# Designing a nanobody for an arginine-rich patch

How does a binder hold a surface crowded with positive charge? This patch gathers several arginines around exposed tryptophans, a stretch of threonines and a few acids. A binder can answer with acids, flat packing surfaces or hydrogen bonds, but each must land in the right place.

The target is an mRNA interferase from Actinomycetes, a family of toxin enzymes that cut RNA. The binder is a nanobody, numbered sequentially along the chain shown, not by an antibody scheme. Every structure and every outcome below is computed by a model, not measured in a laboratory.

Target sequence: MGVGRVDMTPRPITGEIWWAQPDSTVGREQFGRRPVLIVSNEQYHQVVTTLVITVPLTTTDRGWSNHVRVCPEGLGRASFAMTEQVRTISRQRLVERIGRVDSQTMAEVRMWISDWIR

Starting design: DVQLVESGGGLVQPGGSLRLSCAYSGSIGGIARMDWYRQAPGKERELVAGISLWDANPADSTNYADSVKGRFTISRDSAKNTVYLQMNSLKPEDTAVYYCNAEVWRGREEYNYWGQGTQVTVSS

Predicted complex (target, then binder):
């Protein structure tokens, strides 16, 4: 327990982009941060307090329509949300908030995720 | 500064199996994901399968192209610094050079590294 520390538990909001770190249980010393888009909704966040549903971003344009273009304010370059890689991760992996995508982009991302799970 | 070496390709009859290996070395701590791609003559390089090295949950670790789902299995052995592609029920359409790719994040920059490729030929 962190005695005397401010609670720094991440509080992600759907549509935000965060730098995320490797899962602590995968072994090896890992460095680096990977940007992820928060796709879980606020009801999920209120109920499932330790987890978040994310889609990782890449800066590589592979030309696939299911890689949805985003231009996050804080990332400084065009990126692509790889919707086929949607996954649930621990909130402890979230390190730093980068920015937020607009509602039109979120709708497209959610449409692709729905297509993968229907 | 990540080196990838593919092996395990060859000539096989339709319905046969092969297992490809991708050994990775160098500055490997930043590898977030490893993918297998393939490229047939005259075609664009396409994703076959990928596996996350930063996610612990197996259900969240792998992805497959529709064309190989149910026939190919990607796996990893972190002790051997190797990712495998088990290819079963091979078809002539699977004939291609298979490439290993590593997605690496160093700080806040993404890098991609590629192996030299290994030929898979499915022919009677």
């Amino acid at each position: 327990m962190g005695v005397g520390r401010v609670d720094m538990t991440p509080r992600p909001i759907t549509g935000e982009i965060w730098w995320a770190q490797p899962d602590s249980t995968v072994g090896r010393e890992q460095f680096g941060r990977r940007p992820v888009l928060i796709v879980s909704n606020e009801q999920y966040h209120q109920v499932v307090t330790t987890l978040v549903i994310t889609v990782p971003l890449t800066t590589t344009d592979r030309g696939w329509s299911n890689h949805v273009r985003v231009c996050p304010e804080g990332l400084g370059r065009a990126s692509f949300a790889m919707t086929e890689q949607v996954r649930t991760i621990s909130r402890q992996r979230l390190v730093e908030r980068i920015g937020r995508v607009d509602s039109q982009t979120m709708a497209e991302v959610r449409m692709w995720i729905s297509d993968w799970i229907r | 500064d990540v080196q990838l070496v593919e092996s395990g390709g060859g000539l096989v009859q339709p319905g046969g199996s092969l297992r490809l290996s991708c050994a990775y070395s160098g500055s490997i701590g930043g590898i977030a994901r490893m993918d297998w791609y393939r490229q047939a003559p005259g075609k664009e390089r396409e994703l076959v399968a990928g596996i996350s090295l930063w996610d612990a949950n197996p259900a969240d670790s792998t992805n497959y192209a529709d064309s190989v789902k149910g026939r190919f299995t990607i796996s990893r052995d972190s002790a051997k610094n190797t990712v495998y592609l088990q290819m079963n029920s091979l078809k002539p359409e699977d004939t291609a050079v298979y490439y290993c790719n590593a997605e690496v994040w160093r700080g806040r920059e993404e890098y991609n590294y590629w192996g030299q490729g290994t030929q898979v030929t499915v022919s009677s």

Each candidate carries its replacements on the best design so far, which at first is the starting design.

## 1. Gly30→Asp/Asp55→Met

Q: In CDR1, the binder's Gly30 only grazes the target's Gln30 and Phe31. In CDR2, the binder's Asp55 forms salt bridges with the target's Arg87 and Arg93. What do these replacements do?

A: The candidate underperforms in silico by a wide margin, so the starting design stays. The model settles on no reliable pose, leaving no new contacts to read. Methionine has no charge to offer the two arginines, which may contribute.

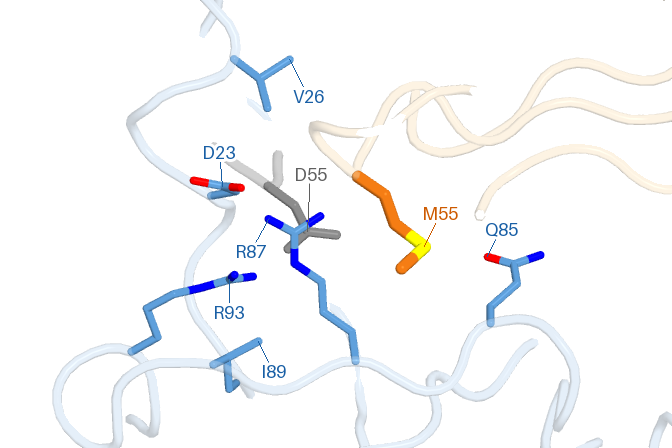
Close-up of Asp55→Met near the target's Asp23, Gln85, Arg87 and Arg93, with the old side chain gray, the new one orange and the target's residues blue. The close-ups each come from a single predicted structure, whose polar contacts are dashed; the discussion ignores those that don't recur across predictions.

## 2. Pro58→Tyr/Arg108→Glu

Q: Pro58 in CDR2 has no steady target contact. Arg108 in CDR3 packs against the target's Trp19 and pairs with its Glu96, but sits near the like-charged Arg33 of the target. What follows from changing both?

A: This pair is expected to hurt, and the starting design is kept. Tyr58 hydrogen-bonds to the backbone of the target's Thr88. Glu108 still packs against Trp19 and now pairs with the target's Arg33, though it faces the like charge of Glu96. The binder's own Arg33 loses its contacts with Gln85. These mixed changes do not settle the cause.

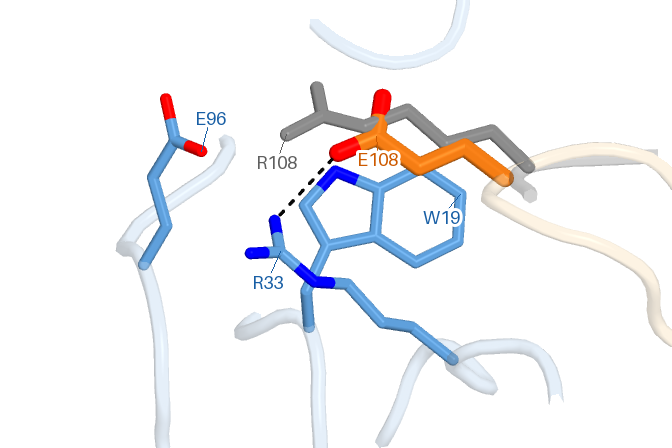
Close-up of Arg108→Glu with the target's Trp19, Arg33 and Glu96.

## 3. Ala32→Ser/Arg108→Glu

Q: Ala32 in CDR1 lightly meets the target's Arg34, while Arg108 has the contacts just described. Does Glu108 fare differently beside Ser32?

A: In silico, the candidate underperforms badly, and the starting design remains in place. No trustworthy pose emerges, so the contacts cannot explain the result or divide it between the two replacements.

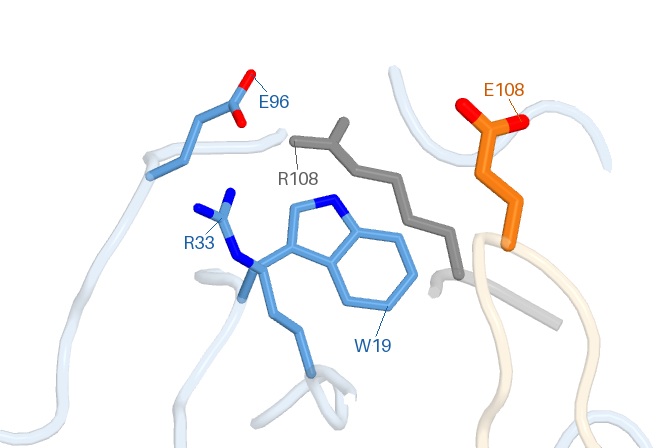
Close-up of Arg108→Glu, laid onto the earlier design's pose, with the target's Trp19, Arg33 and Glu96.

## 4. Arg33→Met/Pro58→Tyr

Q: The binder's Arg33, in CDR1, hydrogen-bonds to and packs against the target's Gln85, but lies near the like-charged Arg87. Pro58 still lacks a steady contact. What if both change?

A: The candidate roughly matches the best design so far, which is not replaced. The pose shifts: Met33 packs against the target's Arg62, and Tyr58 packs against Arg87 while hydrogen-bonding to the backbone of Thr88. The binder's Asp35 gains a salt bridge with Arg62, but Trp54 loses hydrogen bonds to Asp23 and Gln30. Gains and losses plausibly offset each other.

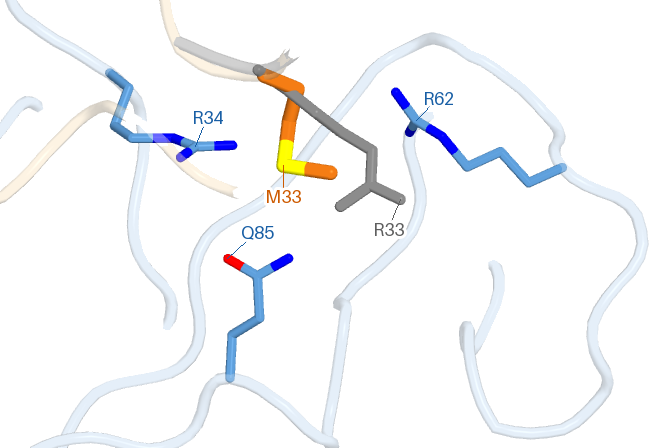
Close-up of Arg33→Met, with the old binder laid onto the new pose, near the target's Arg34, Arg62 and Gln85.

## 5. Ala32→Asp/Arg33→Phe

Q: Ala32 only brushes the target's Arg34, and the binder's Arg33 works mainly on Gln85. Could an acid and an aromatic ring do more here?

A: The pair is expected to hurt, so the starting design carries on. Yet Asp32 forms a salt bridge with the target's Arg34, and Phe33 packs against Arg34, Met82 and Gln85. Trp54 loses the same hydrogen bonds as in candidate 4, which held level, so the contacts do not explain this drop.

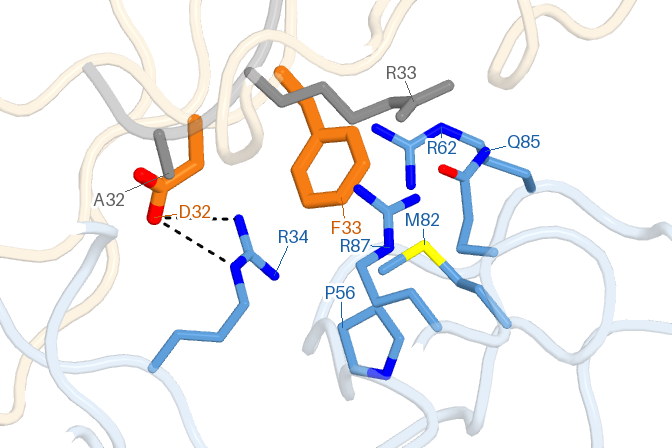
Close-up of Arg33→Phe and Ala32→Asp with the target's Arg34, Arg62, Met82, Gln85 and Arg87.

## 6. Arg33→Lys/Glu103→Phe

Q: Lysine keeps the positive charge at position 33, near the target's Arg87. In CDR3, Glu103 forms a salt bridge with the target's Arg34, and phenylalanine takes its place. What is the result?

A: A steep in silico drop; the starting design is retained. The model gives no dependable pose. Phenylalanine cannot keep the charge pair with Arg34, a possible part of the loss, but the two replacements are not separated.

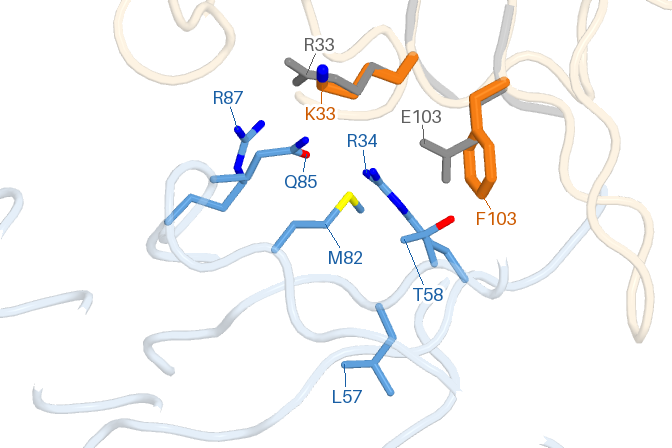
Close-up of Arg33→Lys and Glu103→Phe, laid onto the earlier design's pose, with the target's Arg34, Thr58, Gln85 and Arg87.

## 7. Trp54→His/Arg108→Tyr

Q: Trp54 in CDR2 spreads over the target's Pro22, Gln30, Gly32, Arg33 and Arg34, with hydrogen bonds to Asp23 and Gln30. Arg108 packs against Trp19 and pairs with Glu96. Can histidine and tyrosine take over?

A: The candidate underperforms in silico by a large margin and is set aside. Again, the predicted pose is too uncertain to interpret. Histidine offers less packing surface than tryptophan, which may matter, although Tyr108 changes at the same time.

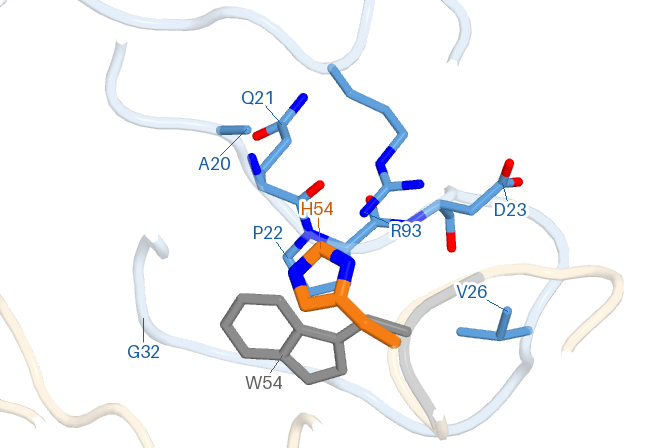
Close-up of Trp54→His, laid onto the earlier design's pose, with the target's Pro22, Asp23, Gly32 and Arg93.

## 8. Gly29→Ala/Gly30→Ala

Q: In CDR1, Gly29 makes a hydrogen bond through its backbone to the target's Gln30, and Gly30 sits close by with only light contact. What does a methyl group at each position do?

A: It is expected to hurt, leaving the starting design as the best so far. Ala29 packs against the target's Phe31 but loses the bond to Gln30, while Ala30 makes only slight contact. Trp54 swaps its hydrogen bond to Gln30 for one to the backbone of Gly32. This reshuffling does not clearly explain the decline.

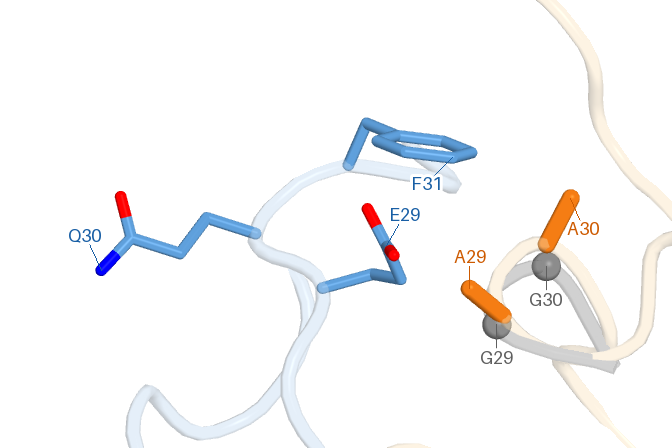
Close-up of Gly29→Ala and Gly30→Ala with the target's Glu29, Gln30 and Phe31.

## 9. Arg33→Met/Arg108→Glu

Q: Both arginines of the binder sit near like charges: Arg33 by the target's Arg87, and Arg108 by the target's Arg33. What happens when both are replaced together?

A: The candidate outperforms in silico and becomes the best design so far. Met33 packs against the target's Arg62, which also gains a salt bridge with the binder's Asp35. Glu108 keeps its packing on Trp19 and pairs with the target's Arg33, despite nearby Glu96. Removing positive charge from the binder probably suits this arginine-rich patch, but the pair shares the credit.

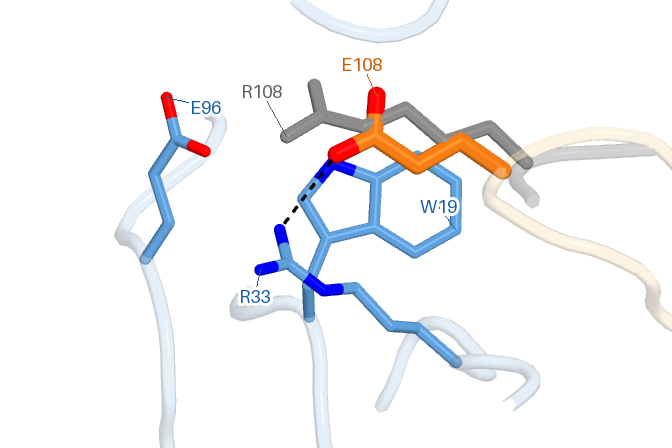
Close-up of Arg108→Glu with the target's Trp19, Arg33 and Glu96.

## 10. Gly29→Ser/Ala32→Asn

Q: In the new best design, Gly29 lies loosely near the target's Arg28, Glu29 and Gln30, and Ala32 packs against Arg34. How do two small polar side chains fare?

A: Much worse in silico, so the Met33/Glu108 design is kept. Ser29 and Asn32 make only faint contacts, with Glu29 and Arg34 respectively, and the binder's Glu110 loses a hydrogen bond to Thr60. These modest changes do not account for so large a drop.

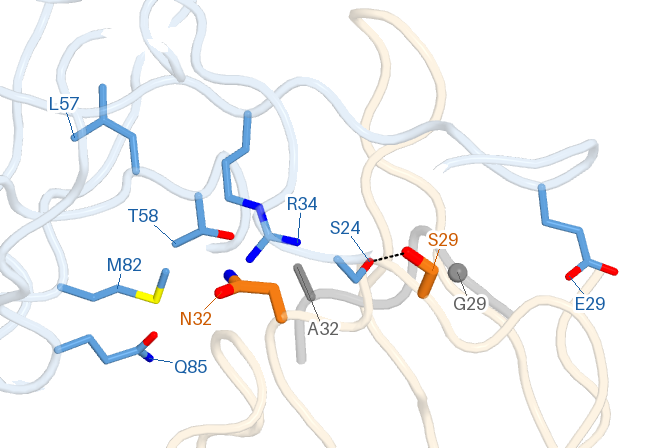
Close-up of Gly29→Ser and Ala32→Asn with the target's Glu29, Arg34, Thr58 and Gln85.

## 11. Gly29→Glu/Asp35→Ser

Q: Gly29 has only loose contacts, whereas Asp35, also in CDR1, holds the target's Arg62 through a salt bridge. What if the acid moves, in effect, from 35 to 29?

A: The candidate is expected to hurt binding severely and is not carried forward. Glu29 finds no steady partner, and Ser35 hardly reaches Arg62. Met33 also loses its packing there. Uncharged serine cannot replace the salt bridge, a likely contributor to the loss.

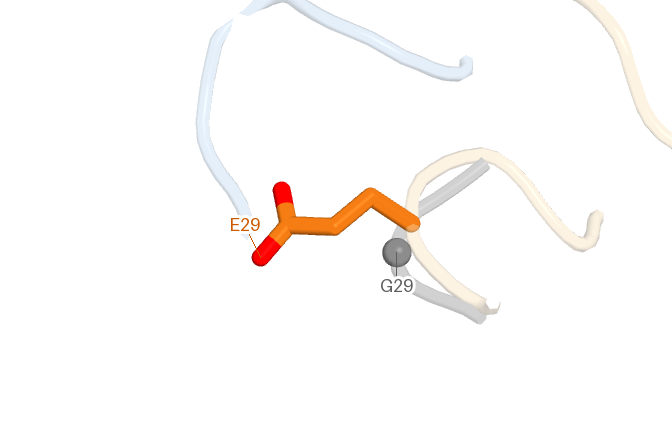
Close-up of Gly29→Glu, with the old binder laid onto the new pose; no target residue is close enough to be drawn.

## 12. Trp105→Ser/Gly107→Thr

Q: In CDR3, Trp105 packs against the target's Trp19, Arg34 and Pro35, and Gly107 shares a backbone-to-backbone hydrogen bond with Arg33. What becomes of this region?

A: It underperforms by a wide margin in silico, and the best design so far stands. The pose shifts. Ser105 and Thr107 make only weak contacts, the Gly107 bond disappears, and Glu108 loses its salt bridge with the target's Arg33. Small, polar serine probably cannot supply tryptophan's packing.

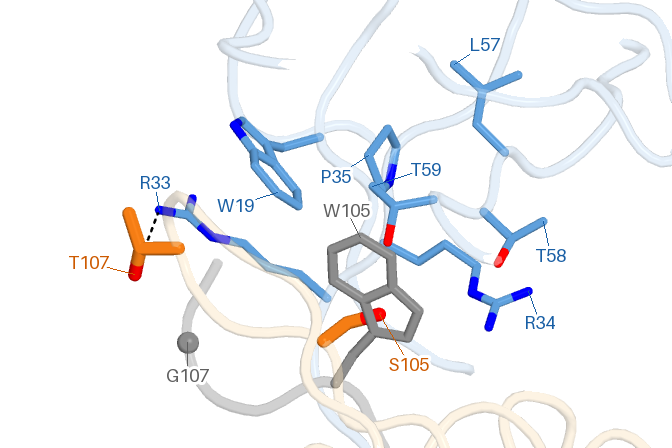
Close-up of Trp105→Ser and Gly107→Thr with the target's Trp19, Arg33, Arg34 and Pro35.

## 13. Ile28→Ser/Gly30→Ile

Q: Ile28 and Gly30, both in CDR1, make only passing contact with the target's Glu29 and Gln30 respectively. Does it matter which position carries the isoleucine?

A: The model favors this candidate, which becomes the best design so far. Ile30 packs against the target's Pro22 and Phe31, while Ser28 stays loosely placed near Phe31. A hydrophobic side chain at 30 seems to suit these hydrophobic neighbors, though the two replacements are not tested apart.

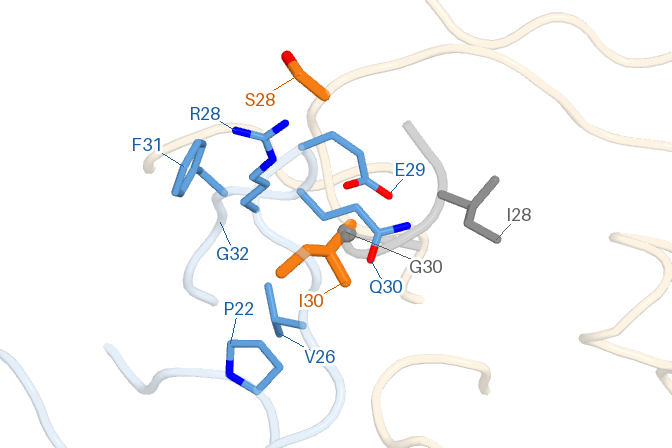
Close-up of Gly30→Ile and Ile28→Ser with the target's Pro22, Glu29, Gln30 and Phe31.

## 14. Pro58→Tyr/Ala59→Lys

Q: Neither Pro58 nor Ala59, neighbors in CDR2, has a steady target contact. Can larger side chains create some?

A: The outcome is about level, so the Ile30 design remains the one to beat. Tyr58 packs against the target's Arg87 and hydrogen-bonds to the backbone of Thr88. Lys59 finds nothing steady, and Asp55 loses its packing on Asp23. The contacts do not show why Tyr58's additions bring no net gain.

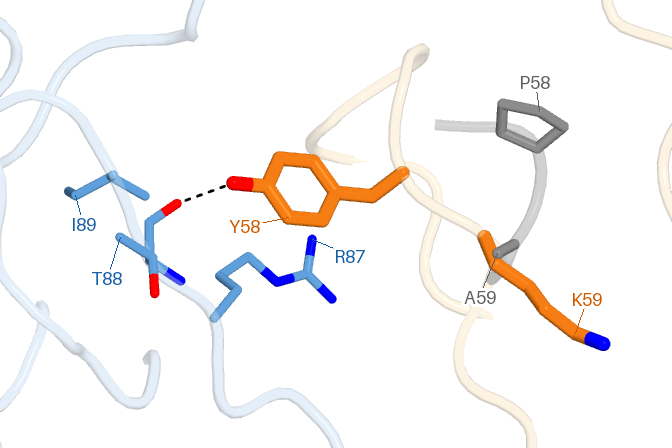
Close-up of Pro58→Tyr and Ala59→Lys, with the old binder laid onto the new pose, near the target's Arg87, Thr88 and Ile89.

## 15. Asp55→Trp/Trp105→Val

Q: Asp55 pairs with the target's Arg87 and Arg93 and also contacts Asp23, a like charge. Trp105 packs against Trp19, Arg34 and Pro35. What if the tryptophan is lost at 105 and one appears at 55?

A: In silico, the candidate neither gains nor loses appreciably, and the best design so far is unchanged. Trp55 packs against Pro56, Arg87 and Ile89 and hydrogen-bonds to the backbone of Gln85. Val105 reaches only Gly32. The broad surface of Trp55 may compensate for lost contacts elsewhere.

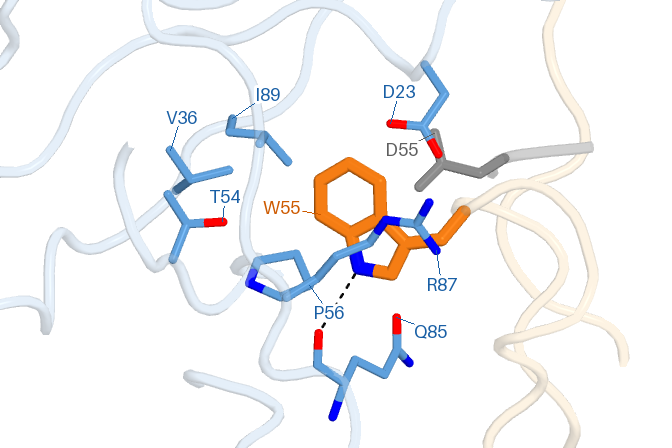
Close-up of Asp55→Trp with the target's Asp23, Pro56, Gln85, Arg87 and Ile89.

## 16. Pro58→Tyr/Asn112→His

Q: Pro58 remains without a steady contact, while Asn112 in CDR3 hydrogen-bonds to the target's Thr60. What does this pairing do?

A: It outperforms in silico and becomes the best design so far. Tyr58 again packs against Arg87 and bonds to the backbone of Thr88. His112 keeps the hydrogen bond to Thr60 and adds packing against it. Histidine's larger ring may help, but Tyr58 could share the credit.

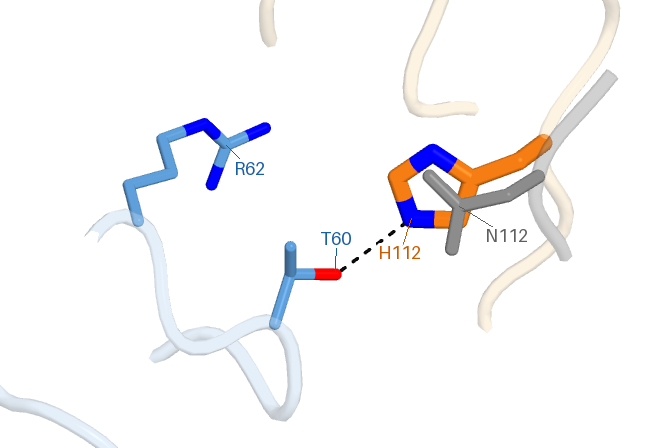
Close-up of Asn112→His with the target's Thr60 and Arg62.

## The overall best

The last candidate is the overall best, and it far outperforms the starting design in silico. It carries Ile28→Ser/Gly30→Ile/Arg33→Met/Pro58→Tyr/Arg108→Glu/Asn112→His.

Final design: DVQLVESGGGLVQPGGSLRLSCAYSGSSGIIAMMDWYRQAPGKERELVAGISLWDANYADSTNYADSVKGRFTISRDSAKNTVYLQMNSLKPEDTAVYYCNAEVWRGEEEYHYWGQGTQVTVSS

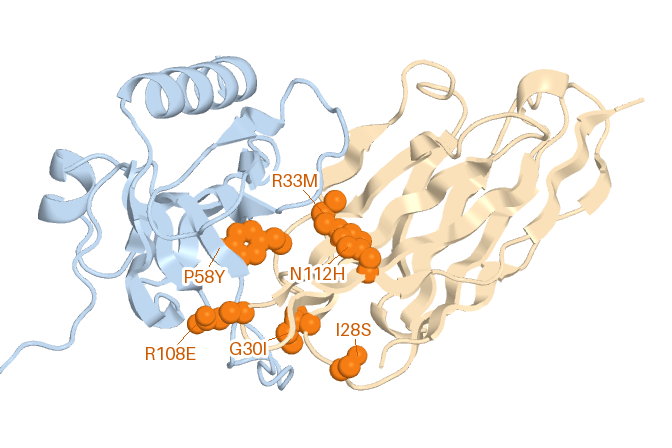
The whole final complex, with the target pale blue, the binder pale orange and the side chains that differ from the start shown as orange spheres.

## What this target wants from a binder

The predictions favor acids placed where they meet arginines. Asp35 pairs with the target's Arg62, Asp55 with Arg87 and Arg93, and Glu108 with Arg33. Glu108 depends on context: it appears in losing candidates while the binder keeps Arg33, and in a winning one beside Met33. Position 55 also tolerates tryptophan when 105 changes too.

Packing matters as well. Trp54 and Trp105 cover the patch around the target's Arg33 and Arg34, and replacing either with a smaller polar side chain accompanies a large predicted loss. Valine at 105 holds level, but only alongside Trp55. Position 30 favors isoleucine over the aspartate or alanine tried there, and position 33 favors methionine over lysine or phenylalanine, always with other replacements present.

At the threonine stretch, hydrogen-bonding side chains suit the site: Glu110 and His112 in the final design. Tyr58 adds contacts reliably, but its predicted benefit varies with its partners.

What should be avoided? The predictions advise against extra positive charge facing the arginines, against giving up Asp35, and against altering Gly29 or Ala32, since every candidate that changes either one does worse. Because replacements come in pairs, these are leads to test singly, not settled rules.